Researcher: The target is a DUF3108 domain-containing protein from Caulobacteraceae, possibly a single domain of it, and the binder is a 63-residue minibinder.

Target sequence: MLSLIIALLATVAPPEGEKTWQGKLCAHDPGRNILVGADTYYSYGAAKVWAIRSDKLILVDQARLKGARDKTFYVNNEPVTLNGKTFVKYGLPRVLTAAELNPRPFGARDGVPFYLAKEDLGAEVAYLLTQPVGCEFQPYVVKR

Starting binder: MIEEIKEALYNPPGMPPLDLPPKKELEQRYEMYKEQYGTDVSFEEIYEEFKKDVEEWKRKAKQ

Co-folded model of the target and the binder:
């Protein structure tokens, strides 16, 4: 379950006739220290996001759902140390599903976690969560 | 087409383009796209398209 459910107690569905768009959410659950995925609706104006859980809409606390999108280390392409190795930003961001990633973080920088691909034993590519709403991740590759 | 470039740089499927990463980050993504795939569309054109989309979306959201 998303940690946002613990922080938010709203269960209101969008009003009938409201413009919504379907999407995905990838969020770090700090209580379980895992990546969780959910389908979402974005409300008219993108001011509200609801996660779909057990056939209910749970209002997402967007202030708590921050990725690295505007973090200085990310925007300025600062190398990061993960598990004793230097990783560098590589390529374009990608949209991934939570199921494609190992839910346990491989490391973090400035409070934003990195993840490895599911079953990745080499740890040569780590994916930084840049935008939880939309499941956007930035590849970082080990520098040798 | 401009839409393919915009999807590579931002605006994942199902997410409205109401909020953009900082311009510096978008420009870096554009340079990576251009290096990898090539394009005749300048970053200025793409950035103006992003801003246009955001403004249109904000206008619709107020209706």
């Amino acid at each position: 379950m998303l940690s946002l459910i613990i922080a938010l107690l709203a269960t209101v569905a969008p009003p009938e006739g409201e413009k919504t768009w379907q999407g995905k959410l990838c969020a770090h659950d700090p209580g379980r220290n895992i990546l969780v995925g959910a389908d979402t609706y974005y409300s008219y104006g993108a001011a509200k996001v609801w996660a779909i859980r057990s056939d209910k809409l749970i209002l997402v606390d967007q202030a708590r759902l921050k990725g690295a999108r505007d973090k200085t280390f990310y925007v300025n392409n600062e190398p990061v140390t993960l598990n004793g190795k230097t990783f560098v930003k590589y390529g374009l961001p990608r949209v991934l599903t939570a199921a494609e990633l190992n839910p346990r973080p491989f490391g973090a920088r400035d409070g934003v976690p990195f993840y490895l691909a599911k079953e990745d034993l080499g740890a040569e590519v780590a994916y930084l969560l840049t935008q939880p709403v939309g499941c956007e991740f930035q590849p970082y590759v080990v520098k040798r | 087409m401009i839409e393919e470039i915009k999807e590579a740089l931002y605006n994942p499927p199902g997410m409205p383009p109401l909020d953009l990463p900082p311009k510096k980050e978008l420009e870096q993504r554009y340079e990576m796209y251009k290096e990898q795939y090539g394009t005749d569309v300048s970053f200025e054109e793409i950035y103006e398209e992003f801003k246009k989309d955001v403004e249109e979306w904000k206008r619709k959201a107020k209706q």

Where does the binder sit?

Modeller: Across target strands, loops and short helices. A long binder loop runs past the target's Tyr42, Val133 and Arg69. The binder's second helix faces target residues Tyr74 to Asn77, Lys89 and Leu92, while its third reaches the target's Trp21 and Tyr44. All structures and binding effects here are computed estimates, untested by experiment.

Researcher: Each round is compared with the parent sequence, the best binder so far. What happens with p.Pro16Ile and p.Glu25Ile?

Modeller: Predicted affinity falls. In the parent, loop residue Pro16 rests on target Tyr42. Glu25, in the second helix, packs against and hydrogen-bonds to target Tyr74 and forms a salt bridge with target Lys89. Isoleucine cannot make those polar bonds, but the variant has no reliable pose, and either substitution could be responsible.

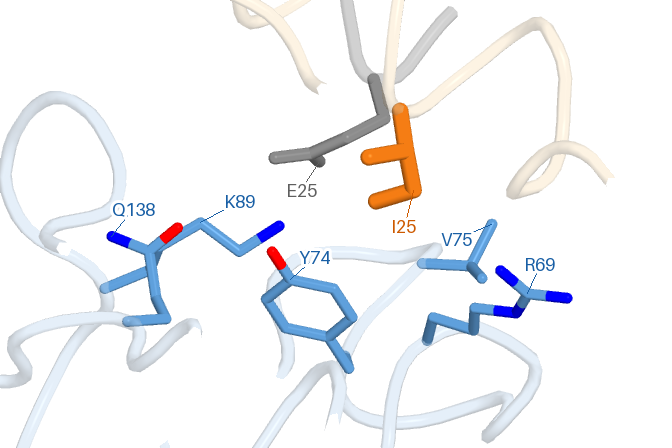
The p.Glu25Ile site near target Tyr74 and Lys89, with the old side chain gray, the new one orange and target residues blue. Here and below, any dashes link polar atoms that lie close in one sampled model; the text follows the consensus of the predictions, so the two can differ.

Researcher: And p.Glu25Gln alone?

Modeller: It is predicted to be harmful, and the binder's placement becomes uncertain. Glutamine keeps glutamate's size and can still hydrogen-bond, so the likely loss is the negative charge that pairs with target Lys89.

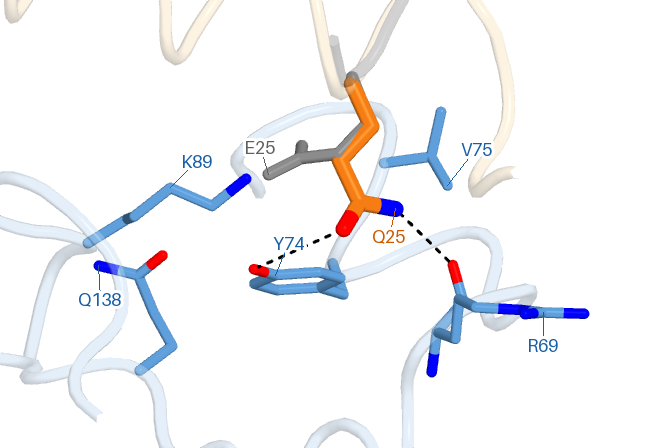
The p.Glu25Gln substitution beside target Tyr74, Val75 and Lys89.

Researcher: What about p.Glu25Arg with p.Tyr37Phe?

Modeller: Predicted affinity falls steeply, with no dependable pose. Arginine would put a positive charge where glutamate pairs with target Lys89, suggesting repulsion. Binder Tyr37, in the second helix, has no steady target contact, though losing its hydroxyl could also matter.

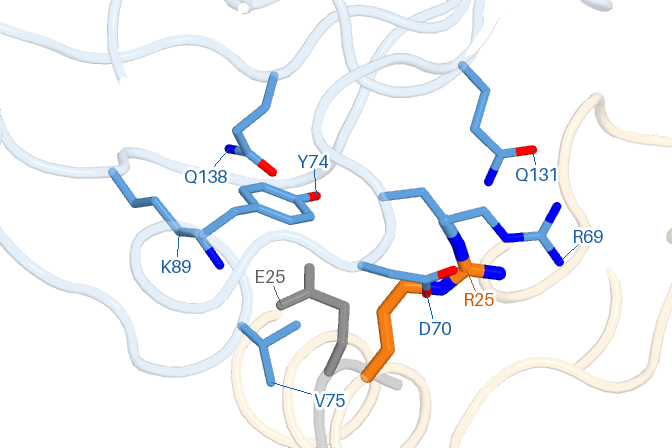
The p.Glu25Arg substitution with target Arg69, Tyr74 and Lys89.

Researcher: How does p.Trp57Val fare in the third helix?

Modeller: It is predicted to be harmless but no improvement, so the parent stays. Tryptophan lies against target Trp21, whereas the smaller valine meets target Tyr44. Binder Pro16 picks up Trp21 and binder Ala61 leaves Tyr44, so the exchanges may roughly cancel.

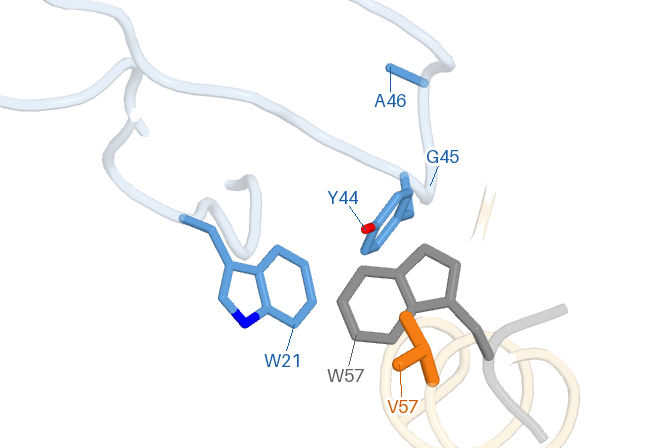
The p.Trp57Val substitution with target Trp21 and Tyr44.

Researcher: What does p.Leu20Arg do in the loop?

Modeller: It is predicted to diminish binding severely. Leu20 only grazes target Arg69, and the variant cannot be placed with confidence, so contacts explain little. Another positive charge near Arg69 may be unwelcome, or leucine may support the loop's shape.

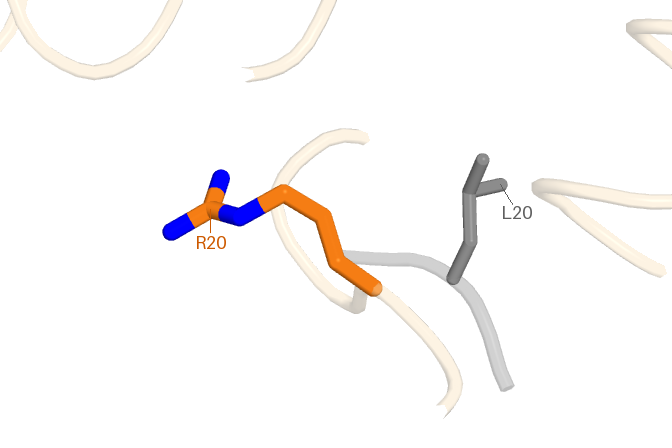
The p.Leu20Arg substitution, with no target residue close enough to be drawn.

Researcher: Take p.Pro12Thr and p.Lys24Leu together.

Modeller: Predicted affinity falls, and no clear pose emerges. Pro12, in the loop, brushes target Val95 and Gly134. Lys24, in the second helix, packs against target Val75 and hydrogen-bonds to target Asn76. Leucine's side chain cannot form that bond and threonine may loosen the loop, but their effects are inseparable here.

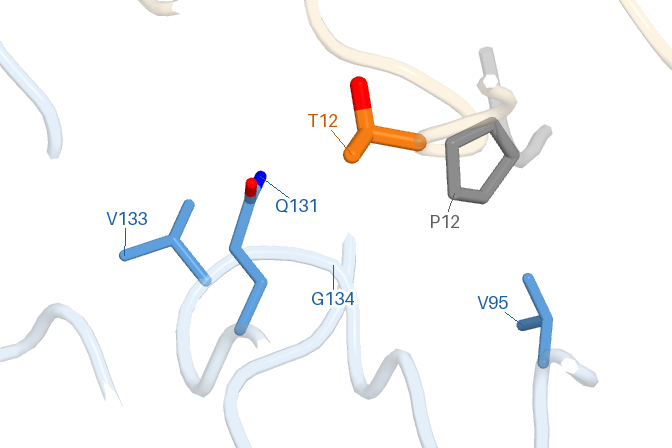
The p.Pro12Thr substitution near target Val95, Val133 and Gly134.

Researcher: And p.Glu25Tyr with p.Gln63Val?

Modeller: The pair is predicted to be very harmful, leaving the pose unresolved. Gln63, at the binder's end, makes no lasting target contact. Tyrosine at position 25 is bulky and cannot form the salt bridge with target Lys89, a shortcoming of every replacement tried there.

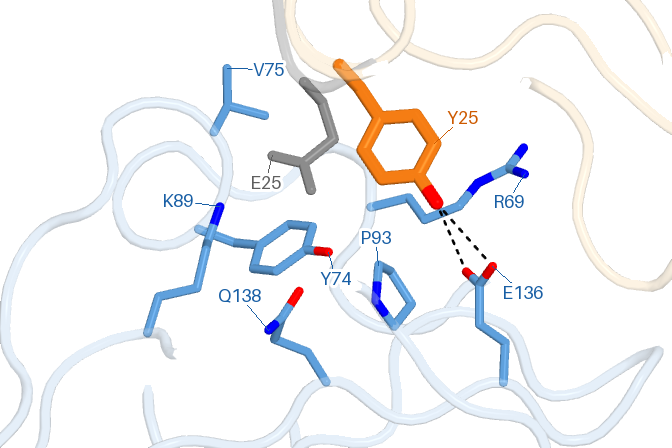
The p.Glu25Tyr substitution among target Tyr74, Lys89 and Glu136.

Researcher: What comes of p.Gly14Asn and p.Gln28Met?

Modeller: They are predicted to diminish binding, and the modelled placement is unreliable. Gln28, in the second helix, hydrogen-bonds to the target's Val75 backbone and Asn77, a job methionine is poorly suited to. Gly14 skims target Trp21 to Gly23 and Tyr42, where a side chain might crowd the loop. Either could contribute.

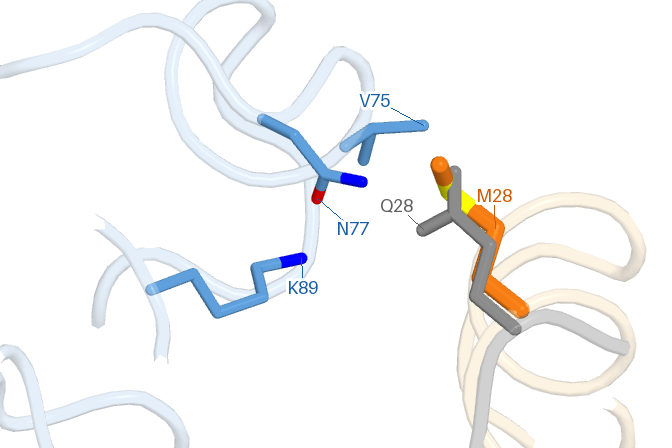
The p.Gln28Met substitution beside target Val75, Asn77 and Lys89.

Researcher: How about p.Ala8Ser with p.Asn11Arg?

Modeller: Predicted affinity rises, and this becomes the parent sequence. Ala8, in the first helix, only brushes target Leu92, and neither Ser8 nor the loop's Asn11 or Arg11 holds a steady target contact. The pose shifts, however: binder Met15 gains target Gly134 and binder Pro16 gains target Val49 and Val133, while the Trp57 contact with target Trp21 and the Ala61 contact with target Tyr44 disappear. The benefit may be indirect, through reseating the loop, and cannot be assigned to either substitution.

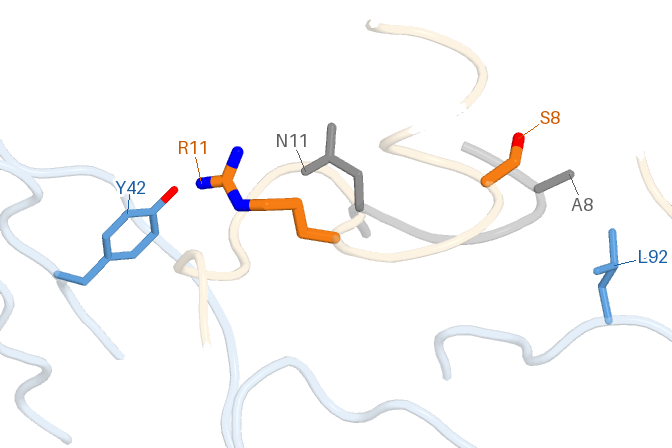
The p.Asn11Arg and p.Ala8Ser substitutions with target Tyr42 and Leu92.

Researcher: On that parent, what does p.Met15Ser do?

Modeller: Predicted affinity falls sharply. Met15 now packs against target Gln131 and Gly134, and the serine variant has no trustworthy pose. A short polar side chain probably cannot supply the nonpolar bulk that seats this part of the loop.

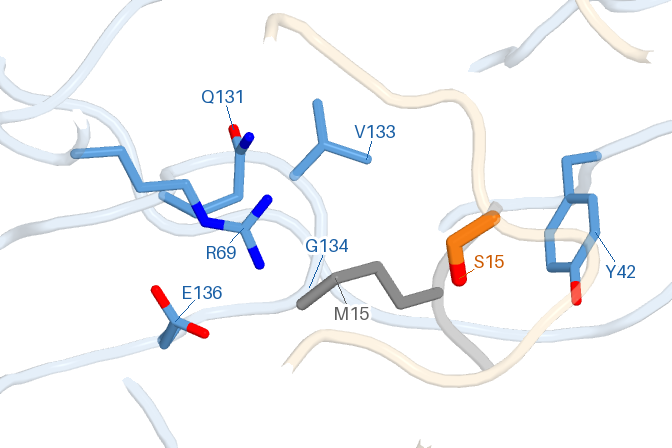
The p.Met15Ser variant laid onto the parent's pose, near target Gln131, Val133 and Gly134.

Researcher: What about p.Gln28Tyr and p.Arg29Ser?

Modeller: Together they are predicted to diminish binding greatly, with no settled pose. Arg29, in the second helix, hydrogen-bonds to target Tyr74, lies along target Leu92 and Pro93, and forms a salt bridge with target Glu136. Serine lacks its reach and charge. Tyrosine may also disrupt Gln28's bonds to target Val75 and Asn77.

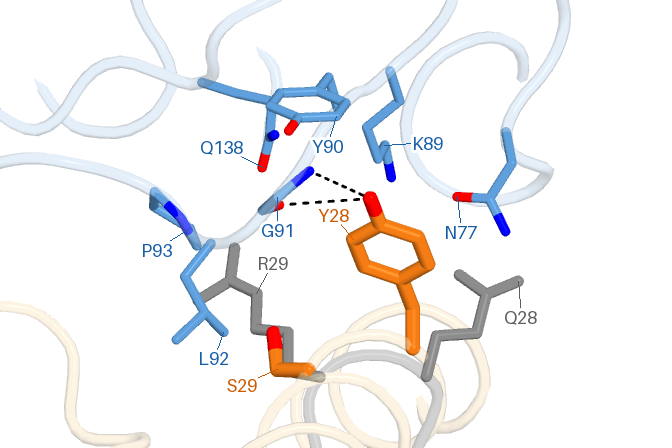
The p.Gln28Tyr and p.Arg29Ser substitutions near target Asn77, Leu92 and Pro93.

Researcher: And p.Pro22Ser with p.Asp53Ser?

Modeller: These are predicted to be strongly harmful, and the binder's position is left in doubt. Pro22 sits against target Asp70 and Val75 just before the second helix, and serine would give up its rigid ring. Asp53 has no steady target contact, but replacing it might affect the binder's third helix.

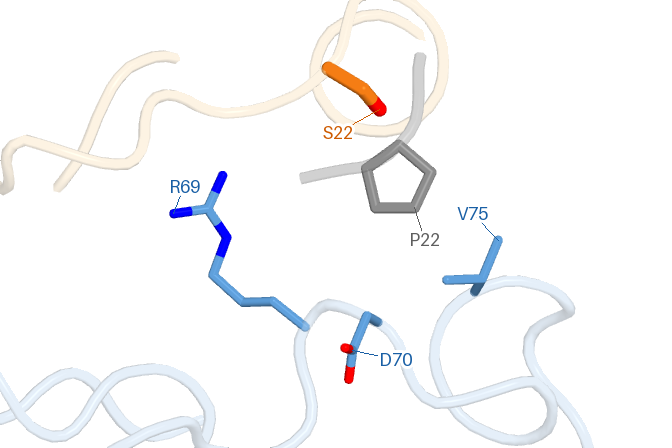
The p.Pro22Ser substitution beside target Arg69, Asp70 and Val75.

Researcher: How do p.Phe43Val and p.Trp57Phe fare?

Modeller: Predicted affinity falls a long way, and no pose is convincing. In this parent, Trp57 packs on target Tyr42 to Tyr44 and Ala47 to Val49, and hydrogen-bonds to target Gln62, which phenylalanine's ring cannot do. Yet valine was tolerated there in the earlier parent. Phe43, also in the third helix, has no regular target contact and may support the binder's fold, so the cause remains open.

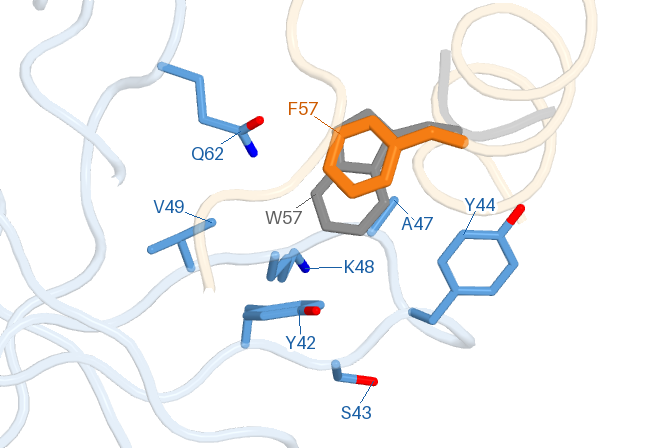
The p.Trp57Phe variant laid onto the parent's pose, with target Tyr42, Tyr44, Val49 and Gln62.

Researcher: What happens with p.Arg11Lys and p.Pro12Leu?

Modeller: They are predicted to diminish binding. Neither residue at position 11 engages the target steadily. Leu12 extends proline's contact with target Val95 to Pro93 and Arg94, but the pose moves. Binder Met15 trades target Gln131 for Val95 and Glu136, binder Pro16 loses target Val49 and Val133, and binder Glu25 gains a salt bridge with target Arg69. The new contacts apparently do not compensate for displacing the loop.

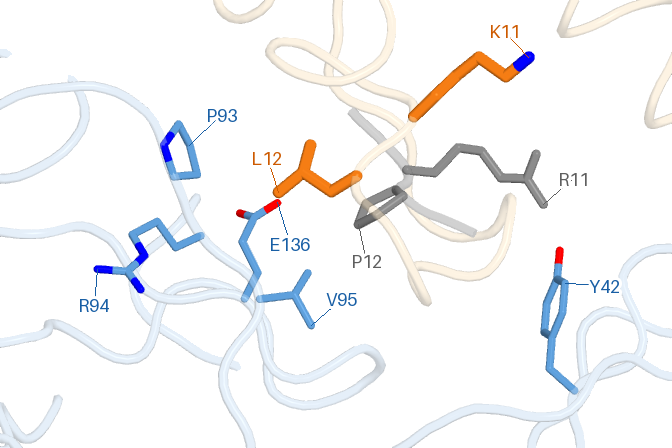
The p.Pro12Leu and p.Arg11Lys substitutions near target Pro93, Arg94 and Val95.

Researcher: And p.Gln28Glu with p.Met32Trp, both in the second helix?

Modeller: Predicted affinity falls. Glu28 keeps the hydrogen bond to target Asn77 but loses the one to the Val75 backbone, plausibly because a carboxylate cannot donate hydrogen bonds as an amide does. Trp32 adds target Tyr90 to methionine's contacts with Gly91 and Leu92. Meanwhile, binder Met15, Pro16 and Lys24 lose target Gln131, Val133 and Val75, respectively. Either substitution could be behind the decline.

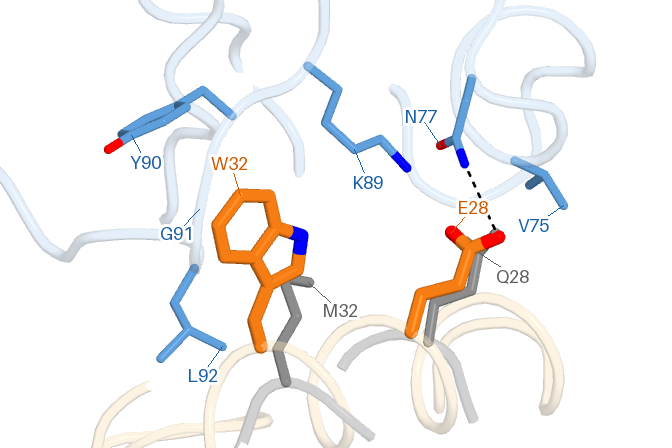
The p.Met32Trp and p.Gln28Glu substitutions with target Val75, Asn77, Tyr90 and Leu92.

Researcher: What does p.Gln28Asn do alone?

Modeller: It is predicted to be helpful and joins the parent sequence. Asparagine keeps the hydrogen bonds to the target's Val75 backbone and Asn77 with a shorter side chain, which may seat the helix better. As the pose shifts, binder Leu18 gains target Tyr42 and binder Trp57 regains target Trp21. Binder Met15 leaves target Gln131 and Gly134, and binder Pro16 leaves target Val49.

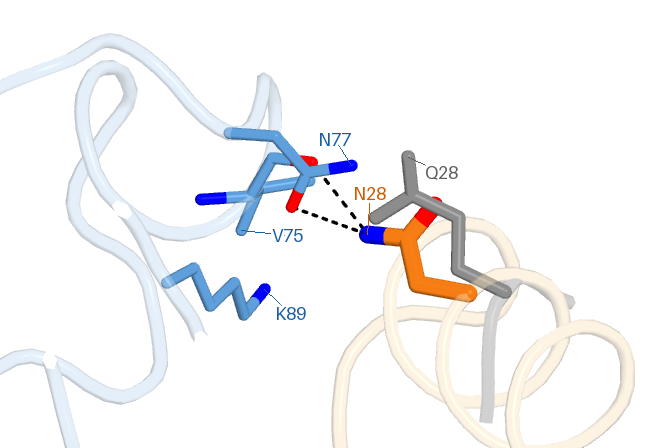
The p.Gln28Asn substitution beside target Val75, Asn77 and Lys89.

Researcher: How about p.Pro21Val and p.Pro22Gln?

Modeller: Predicted affinity falls heavily, with no credible placement. Both prolines lie against target Arg69, and Pro22 also meets target Asp70. Removing their rings probably loosens the approach to the second helix, although their individual shares are unknown.

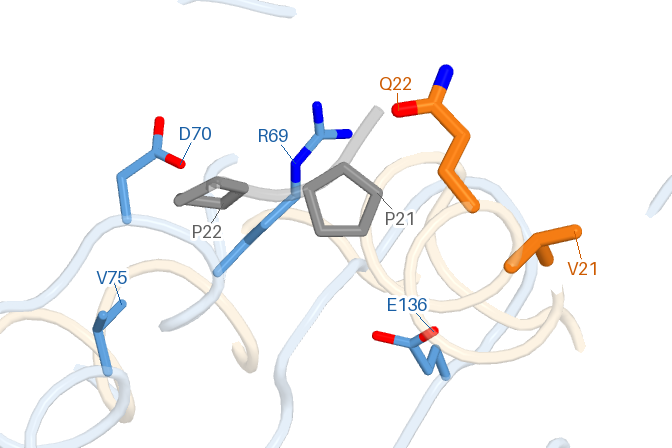
The p.Pro21Val and p.Pro22Gln variant laid onto the parent's pose, near target Arg69, Asp70 and Val75.

Researcher: And p.Lys24Arg with p.Asn28Lys?

Modeller: This combination is predicted to be very harmful. Arg24 scarcely reaches target Val75, where lysine packs. Lys28 keeps the bond to the Val75 backbone but only rests against target Asn77, losing that hydrogen bond. In the shifted pose, binder Met15, Pro16 and Pro17 gain target Gly134, Val49 and Tyr44, respectively, while binder Leu18 and Trp57 lose target Tyr42 and Trp21. The longer side chains may fit this patch poorly.

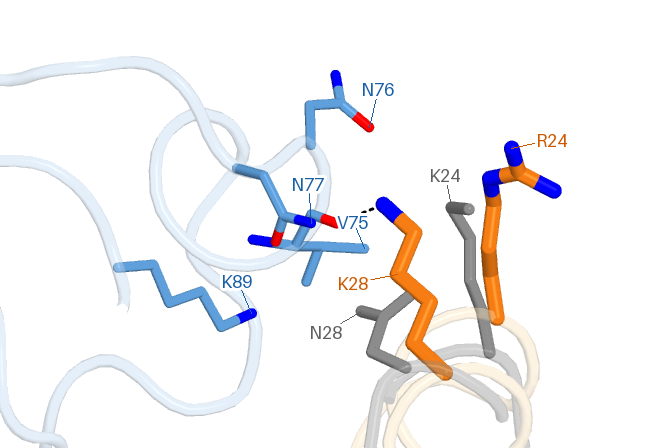
The p.Asn28Lys and p.Lys24Arg substitutions with target Val75, Asn76, Asn77 and Lys89.

Researcher: What about p.Met15Ile and p.Leu18Phe in the loop?

Modeller: They are predicted to boost binding, and both are carried forward. Ile15 keeps methionine's contacts with target Tyr42 and Val133 and adds Tyr41 and Val49. Position 18 switches from target Tyr42 to Trp21, bringing aromatic rings together. Binder Arg11 and Pro13 also gain target Val95 and Val133, respectively. Fuller nonpolar packing is a plausible explanation, though neither substitution is isolated.

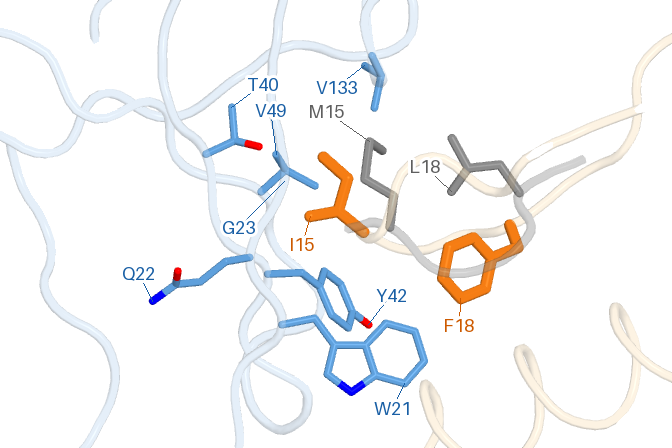
The p.Met15Ile and p.Leu18Phe substitutions, with the old binder laid onto the new pose, near target Trp21, Tyr42, Val49 and Val133.

Researcher: Which design comes out best overall?

Modeller: The one carrying p.Ala8Ser, p.Asn11Arg, p.Met15Ile, p.Leu18Phe and p.Gln28Asn. Its predicted affinity is far above the starting binder's, and its interface is modelled with confidence.

Final binder: MIEEIKESLYRPPGIPPFDLPPKKELENRYEMYKEQYGTDVSFEEIYEEFKKDVEEWKRKAKQ

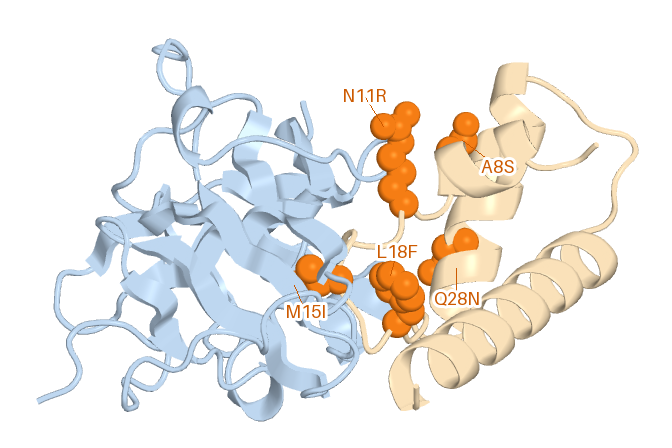
The final complex, with the target pale blue, the binder pale orange and side chains that differ from the start as orange spheres.

Researcher: So what does this target want from a binder?

Modeller: The predictions favor a nonpolar loop surface beside a well-matched polar helix. In the loop, that means hydrophobic bulk at position 15 against target Tyr42, Val49 and Val133, in the best design paired with an aromatic ring at 18 against target Trp21. Target Arg69 takes a salt bridge from binder Asp19 and hydrogen bonds from Tyr10 and the loop backbone, with Pro21 and Pro22 packed alongside.

On the second helix, they favor glutamate at 25 for target Tyr74 and Lys89, and a short amide at 28 for the target's Val75 backbone and Asn77. Lys24 against target Val75, Arg29 paired with target Glu136, and Met32 on target Leu92 look worth keeping, though each was only changed alongside another residue.

The predictions argue against removing the negative charge at 25, putting serine at 15 or placing arginine at 20. Less conclusively, they disfavor replacing the loop prolines or putting bulky or charged side chains at 28.